Side-chain edits in a minibinder against a hemerythrin domain protein

The target was a hemerythrin domain-containing protein from Brevundimonas naejangsanensis: MDAVAMLKADHRKVADIFAQFEKARGKDRKQKLAEQACLELKVHTILEEEIFYPACRRVVETDMLNEAYVEHDAAKLMINDIEAGGPDEAFYDAKVKVLSEMIMHHVEEEEKRSEGLFSLARAAGLDMDDLADQMRARKKTAMARLQGHPEIPAETHVFHGEDNAFALAEAPMRRRGGGLEMQEAR

The starting design was a 68-residue helical minibinder: DERREYAEQFLETFLEQAVYFMRRGKGSSPFMRLLFRYLQYFLSEYFGVDVSIEEVYDLVRARMEAEQ

Predicted complex (target, then binder):
């Protein structure tokens, strides 16, 4: 199985997990499915960022890869937020749905015929068997670390920021008096 | 407070990502709208603040302009 075929298989697996989430009943089942999708996505982004995207860097426009890394960081933030919370949160299902839609959009862009990253990488003649061997080996180590450990966060590649939370809080929004705070436990 | 610190760090990183896409003329893209939808849920949950998509757009734009 070549590298593109391997990455596409991961995309289908994640899409199937999200489809099961939409049909699931019960908070425990939903949480297991969401954590399963998040695990697959964490491992998948490691393979792309450490192996596949660097190999593509010399054969595609820099902006295409930069956007892919930034899109991965957006997904990672959502993954980490979903796993830090849980199915008792009011917006849990809605957050998972946004992540699902974002991932499917990212997947469609990568798999787009002629102009998608996978088509460009194939046309450039990258050694897809060698890349698949590297990704298969890396997948084993990534799974060994992350399987059963949803508390281990996805690591952002581009953005680590701390500087702008105050500026967003100062923007014209409806704020409750006394700042932003959790209600007292009753 | 770890919950508040987490929420502020999330917003910081999220805003940087949104500014990145807005600088590239993608402020109205389907991907950006998904980012804004997530932020609406996040702000409601962690900050008790209700914002429209337009208000989120204006916040990101203001942040981008301030960085110039």
């Amino acid at each position: 199985m070549d590298a593109v075929a391997m990455l596409k298989a991961d995309h289908r697996k994640v899409a199937d997990i999200f489809a099961q989430f939409e049909k699931a009943r019960g908070k425990d089942r939903k949480q297991k499915l969401a954590e399963q999708a998040c695990l697959e996505l964490k491992v998948h982004t490691i393979l792309e960022e450490e192996i596949f995207y660097p190999a593509c860097r010399r054969v595609v426009e820099t902006d295409m890869l930069n956007e892919a890394y930034v899109e991965h960081d957006a997904a990672k933030l959502m993954i980490n937020d979903i796993e830090a919370g849980g199915p008792d949160e009011a917006f849990y299902d809605a957050k998972v749905k946004v992540l699902s839609e974002m991932i499917m959009h990212h997947v469609e862009e990568e798999e787009k015929r002629s102009e998608g990253l996978f088509s460009l990488a194939r046309a450039a003649g990258l050694d897809m068997d060698d890349l698949a061997d590297q990704m298969r080996a890396r997948k084993k180590t990534a799974m060994a670390r992350l399987q059963g450990h949803p508390e281990i966060p996805a690591e952002t590649h581009v953005f680590h920021g701390e500087d702008n939370a105050f500026a967003l809080a100062e923007a014209p929004m409806r704020r409750r008096g006394g700042g932003l705070e959790m209600q007292e436990a009753r | 407070d770890e919950r508040r610190e987490y929420a502020e760090q999330f917003l910081e990183t999220f805003l940087e990502q949104a500014v990145y896409f807005m600088r590239r003329g993608k402020g109205s893209s389907p991907f950006m709208r998904l980012l804004f939808r997530y932020l609406q849920y996040f702000l409601s949950e962690y900050f008790g603040v209700d914002v429209s998509i337009e208000e989120v757009y204006d916040l990101v734009r203001a942040r981008m302009e301030a960085e110039q």

The site lay mainly on the target's helices, where nonpolar Val70, Ala74, Leu77, Met78, Val98 and Met102 sat among acidic Glu67, Glu71, Asp81 and Glu101. Target loops added Phe91 and Phe159. The binder faced this surface with its first two helices.

All structures and binding outcomes here were computed, and none was measured. Each variant was made from the best design so far, called the baseline, and compared with it.

Tyr6→Gln changed a first-helix residue that hydrogen-bonded to target Asp81. The variant was predicted to lose affinity. Gln6 only grazed target Ala84, and the binder shifted, gaining a salt bridge from its Arg3 to target Glu89 but losing some packing on target Glu71 and Phe159. Glutamine may have been too short to stand in for tyrosine.

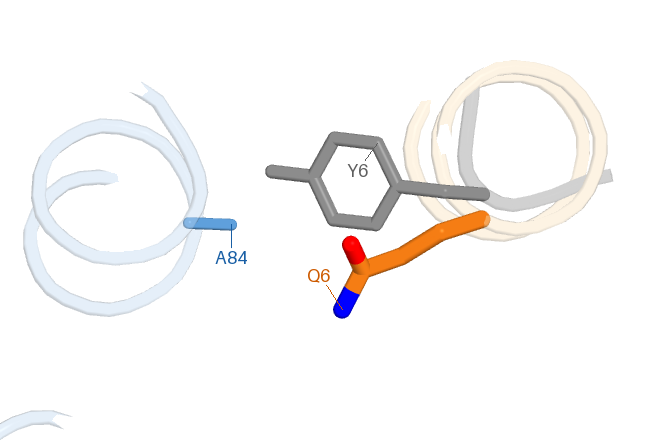
Tyr6→Gln beside target Ala84, with the old binder laid onto the new pose, the old side chain gray, the new one orange and target residues blue. Only one of the repeated predictions is pictured each time, with dashes for its possible hydrogen bonds; the text goes by what most predictions agree on, which may be fewer bonds.

Leu15→Ile + Arg24→Lys + Leu35→Asn spanned both contacting helices. Leu15 had no lasting partner, Arg24 formed salt bridges with target Asp63 and Glu67, and Leu35 rested on target Met102. Together the edits seemed strongly unfavorable to predicted binding. The binder could no longer be placed reliably. A polar amide beside methionine was a plausible cost, but no edit could be singled out.

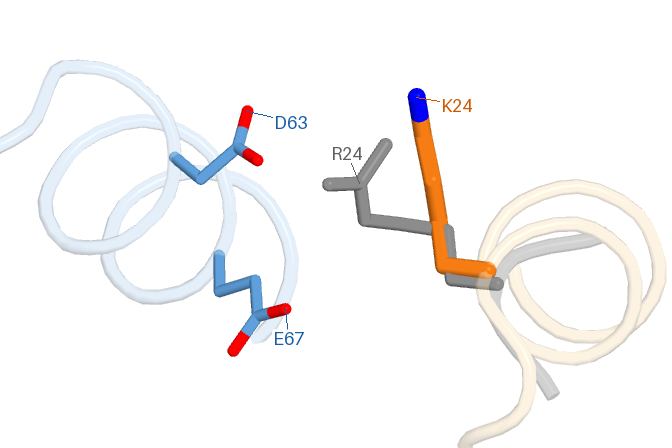
Arg24→Lys beside target Asp63 and Glu67, overlaid on the earlier pose.

In Phe10→Leu + Leu15→Tyr + Glu67→Tyr, only Phe10 had touched the target, at Leu77 and Asp81; the binder's own Glu67 sat on its third helix. Against the baseline, the prediction was worse. Leu10 kept both partners, and neither new tyrosine found a steady one. The pose shifted, and binder Tyr46 replaced Tyr6 in bonding to target Asp81. These contacts did not clearly explain the loss.

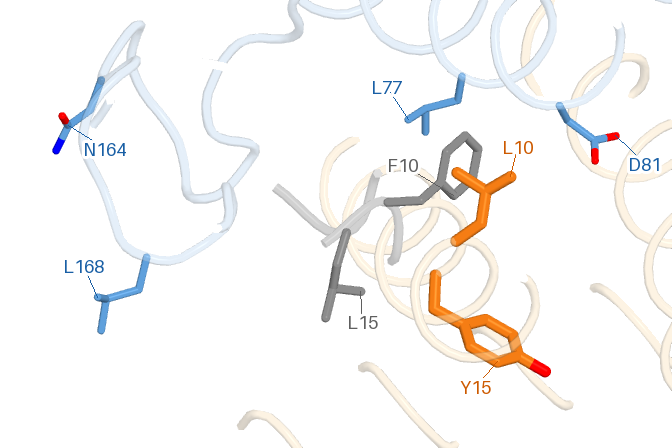
Phe10→Leu + Leu15→Tyr with target Leu77, Asp81, Asn164 and Leu168.

Tyr20→Trp enlarged a first-helix ring that lay against target Val70 and Phe159. The variant was predicted to gain affinity and became the baseline. Trp20 covered target Asn66, Glu67 and Val70. As the pose adjusted, binder Lys26 and Pro30 settled against target Glu67 and His105, respectively, while binder Arg24 lost its bridge to target Asp63. The broader indole probably fitted this stretch of target helix more fully.

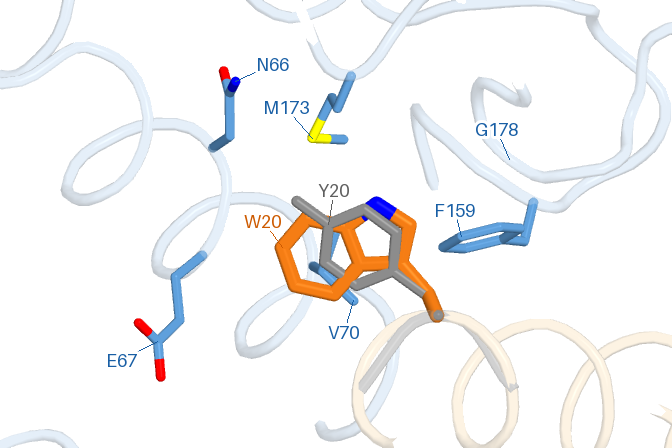
Tyr20→Trp near target Asn66, Glu67, Val70 and Phe159, with the old binder laid onto the new pose.

Glu12→Ser removed a first-helix charge that had no stable target contact. It seemed inconsequential for predicted binding and was not kept. Ser12 merely brushed target Gly161 and Glu162, and the packing just gained by binder Lys26 and Pro30 lapsed. The position was probably too peripheral to matter much.

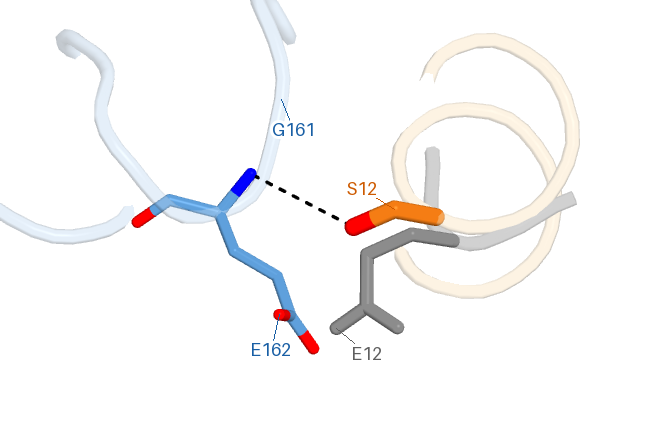
Glu12→Ser beside target Gly161 and Glu162.

Thr13→Val + Leu35→Trp + Tyr38→Lys altered three interface residues. Thr13 had touched target Leu77 and Phe159, and Leu35 target Met102. Tyr38, on the second helix, had nestled among target Met78, Asp81, Lys95 and Val98, hydrogen-bonding to Asp81. The computed result was far worse than the baseline, with no dependable pose. Losing the tyrosine ring or crowding Met102 could each have contributed.

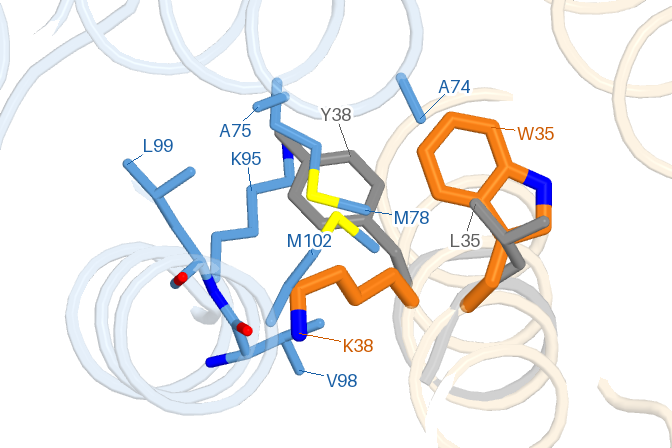
Leu35→Trp + Tyr38→Lys near target Met78, Lys95, Val98 and Met102, overlaid on the earlier pose.

Phe10→Arg + Phe21→Glu + Leu35→Ser made three nonpolar residues polar. Phe10 had lain against target Leu77 and Asp81, first-helix Phe21 against target Glu67, Val70 and Glu71, and Leu35 against target Met102. A large loss of affinity was predicted. The binder adopted a different pose, with Arg10 hydrogen-bonded to target Gln134 and the backbone of target Glu50, Glu21 paired with target Arg57, and Ser35 unengaged. Stripping away so much hydrophobic surface probably undid the original fit.

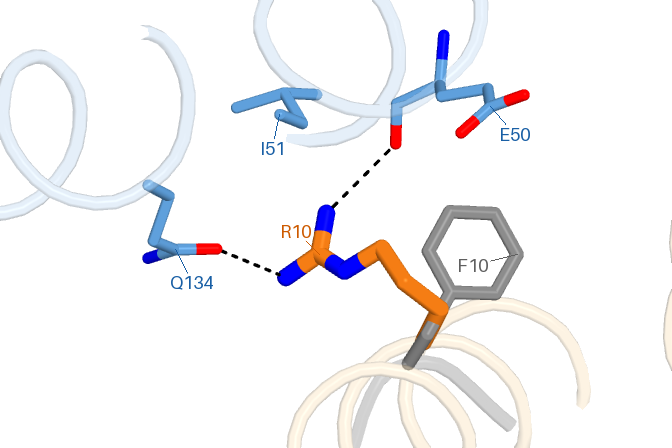
Phe10→Arg near target Glu50, Ile51 and Gln134, with the old binder laid onto the new pose.

Phe21→Thr changed only the ring lying across target Glu67, Val70 and Glu71. In the model it appeared highly unfavorable to binding, and no trustworthy placement emerged. Short, branched threonine presumably could not cover the valine and the glutamates' carbon chains as phenylalanine had.

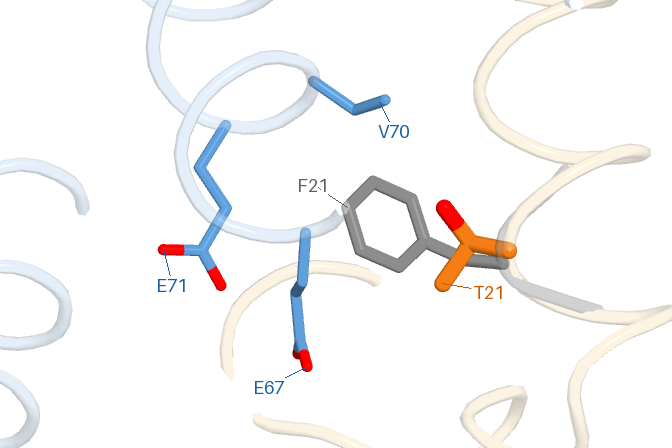
Phe21→Thr with target Glu67, Val70 and Glu71, overlaid on the earlier pose.

Phe10→Tyr + Phe21→Lys + Tyr41→Phe revisited the rings over target Leu77 and Val70 and added second-helix Tyr41, which had contacted target Phe91, Ala94, Lys95 and Val98. Relative to the baseline, predicted binding was far worse, and the pose was uncertain. Losing Phe21 was a reasonable suspect given the threonine result, although the other edits could not be cleared.

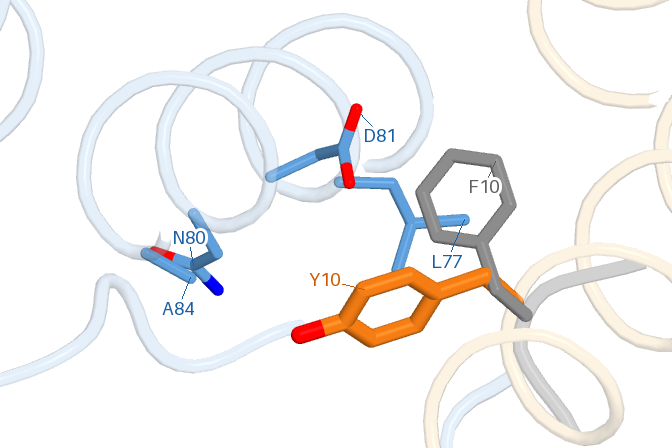
Phe10→Tyr with target Leu77, Asn80, Asp81 and Ala84, overlaid on the earlier pose.

Phe21→Gln put a neutral amide where the ring had met target Glu67, Val70 and Glu71. The variant was expected to lose much of its affinity, and it had no reliable pose. Because glutamine suits helices well, this pointed to lost ring packing more than to a weakened helix.

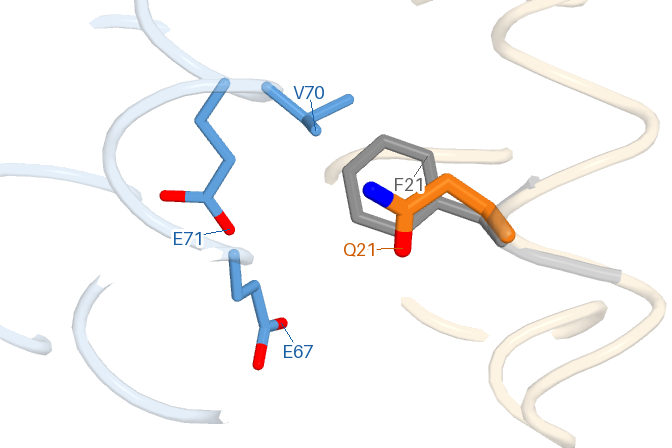
Phe21→Gln with target Glu67, Val70 and Glu71, overlaid on the earlier pose.

Tyr41→Leu replaced the ring that touched target Phe91, Ala94, Lys95 and Val98. The edit seemed to make little difference to modelled binding, so the baseline stood. Leu41 kept those partners except Val98. Binder Glu45 gained contact with target Phe91, while binder Arg37 lost its salt bridge to target Glu101. A smaller hydrophobic side chain apparently sufficed here.

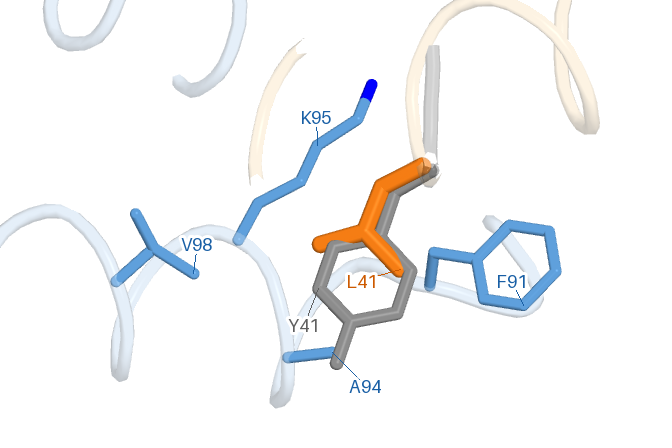
Tyr41→Leu among target Phe91, Ala94, Lys95 and Val98.

Gln17→Ile + Glu67→Gln + Gln68→Asp combined a first-helix edit with two at the binder's C-terminus. In the baseline, Gln17 leaned on target Asp73, and the terminal pair had no steady contacts. The variant was predicted to gain affinity, and all three edits joined Trp20 in the baseline. Ile17 reached target Ala74 and Phe159 as well as Asp73, although binder Pro30 left target His105. The terminal pair stayed unengaged, making isoleucine's nonpolar packing the likeliest explanation, but no variant isolated it.

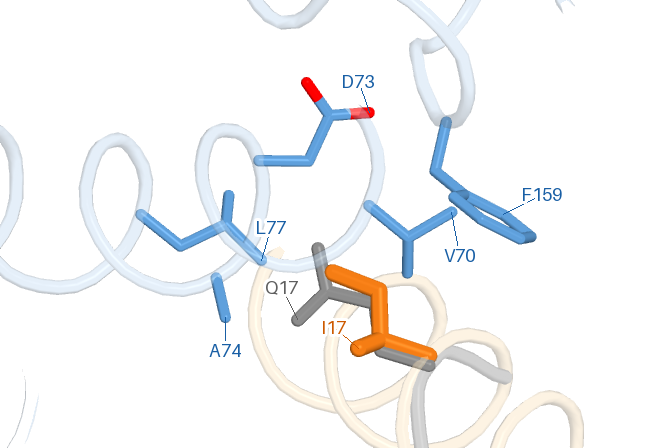
Gln17→Ile among target Val70, Asp73, Ala74, Leu77 and Phe159.

Phe10→Gln + Glu12→Ser + Phe31→Gln removed two rings and a charge. Phe10 had touched target Leu77 and Asp81, Glu12 nothing consistently, and second-helix Phe31 target Glu71, Ala74, Met102 and His105. The prediction was about level with the baseline, which was retained. Gln10 only skimmed Leu77, whereas Gln31 kept the old partners except Ala74 and hydrogen-bonded to Glu71. The pose shifted, binder Phe21 lost its glutamate contacts, and Tyr46 again took over from Tyr6 at target Asp81. New polar contacts may have offset the lost packing.

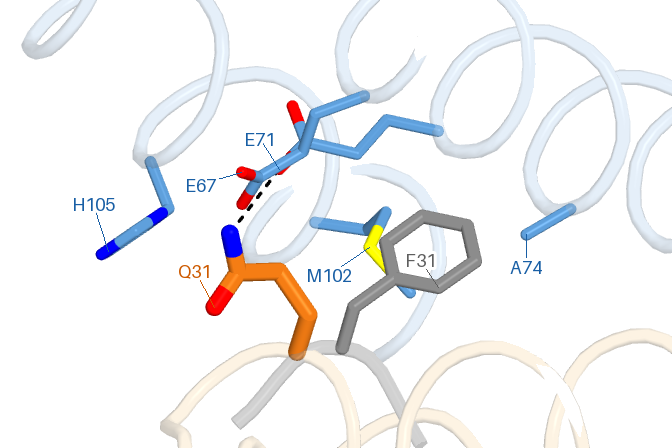
Phe31→Gln among target Glu67, Glu71, Ala74, Met102 and His105.

Tyr38→Arg exchanged the residue that sat among target Met78, Lys95 and Val98 and hydrogen-bonded to target Asp81. Predicted affinity fell sharply, and no convincing pose remained. Arginine could in principle pair with aspartate, but, like the earlier lysine, it removed the aromatic ring and probably brought positive charge close to Lys95.

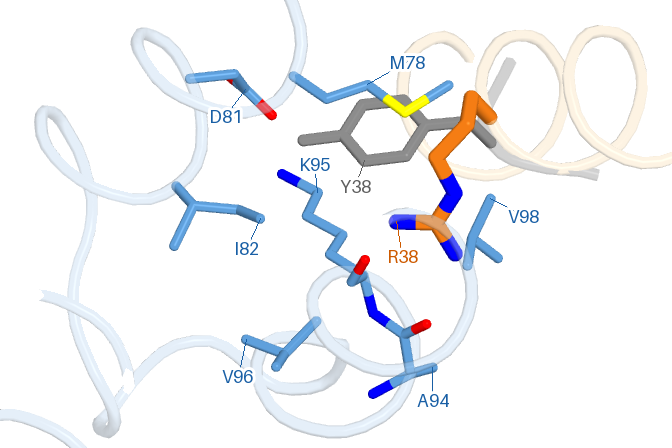
Tyr38→Arg near target Met78, Asp81, Lys95 and Val98, overlaid on the earlier pose.

Tyr6→Asn + Phe14→Trp + Arg37→Ala involved both contacting helices. Tyr6 had bonded to target Asp81, Phe14 had rested on target Leu77 and Met78, and Arg37 had touched target Val98 while bridging to target Glu101. The combination appeared very unfavorable to computed binding. Asn6 and Ala37 made no lasting contacts. Trp14 added target Ala74 and Met102, but the pose shifted, and binder Leu34 and Leu35 lost target Val98 and Met102, respectively. The bulkier ring may have displaced its neighbors, though the lost polar links could also have mattered.

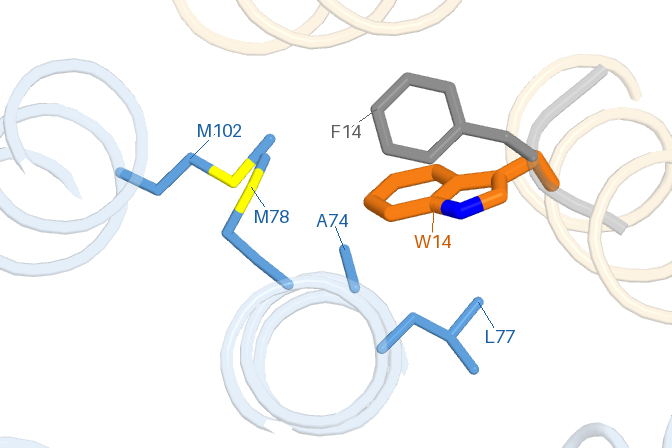
Phe14→Trp among target Ala74, Leu77, Met78 and Met102.

The best design overall carried Gln17→Ile + Tyr20→Trp + Glu67→Gln + Gln68→Asp, had a confidently modelled interface, and was predicted to bind better than the start: DERREYAEQFLETFLEIAVWFMRRGKGSSPFMRLLFRYLQYFLSEYFGVDVSIEEVYDLVRARMEAQD

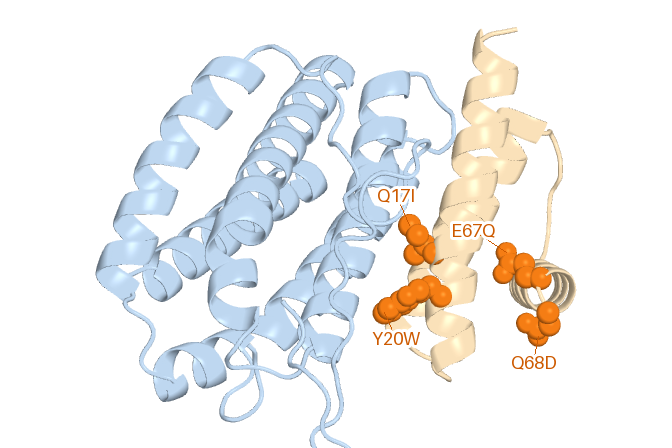
The whole final complex, with the target pale blue, the binder pale orange and side chains that differ from the start as orange spheres.

For this target, the predictions favored a binder that laid large, mostly nonpolar side chains between the acidic residues. Its clearest anchors were Phe21 over target Val70, and Tyr38 among target Met78, Lys95 and Val98 with a hydrogen bond to Asp81. Tryptophan was preferred to tyrosine at binder position 20, and isoleucine probably suited position 17, beside target Ala74 and Phe159. Tyrosine was preferred to shorter amides at position 6. Binder position 41 accepted leucine, and positions 10 and 31 accepted glutamine in one combination. Leu35 was best left in place, although it was only ever changed alongside other residues. Above all, the predictions argued against polar or charged replacements for Phe21 and positive ones for Tyr38, however inviting the nearby target acids looked.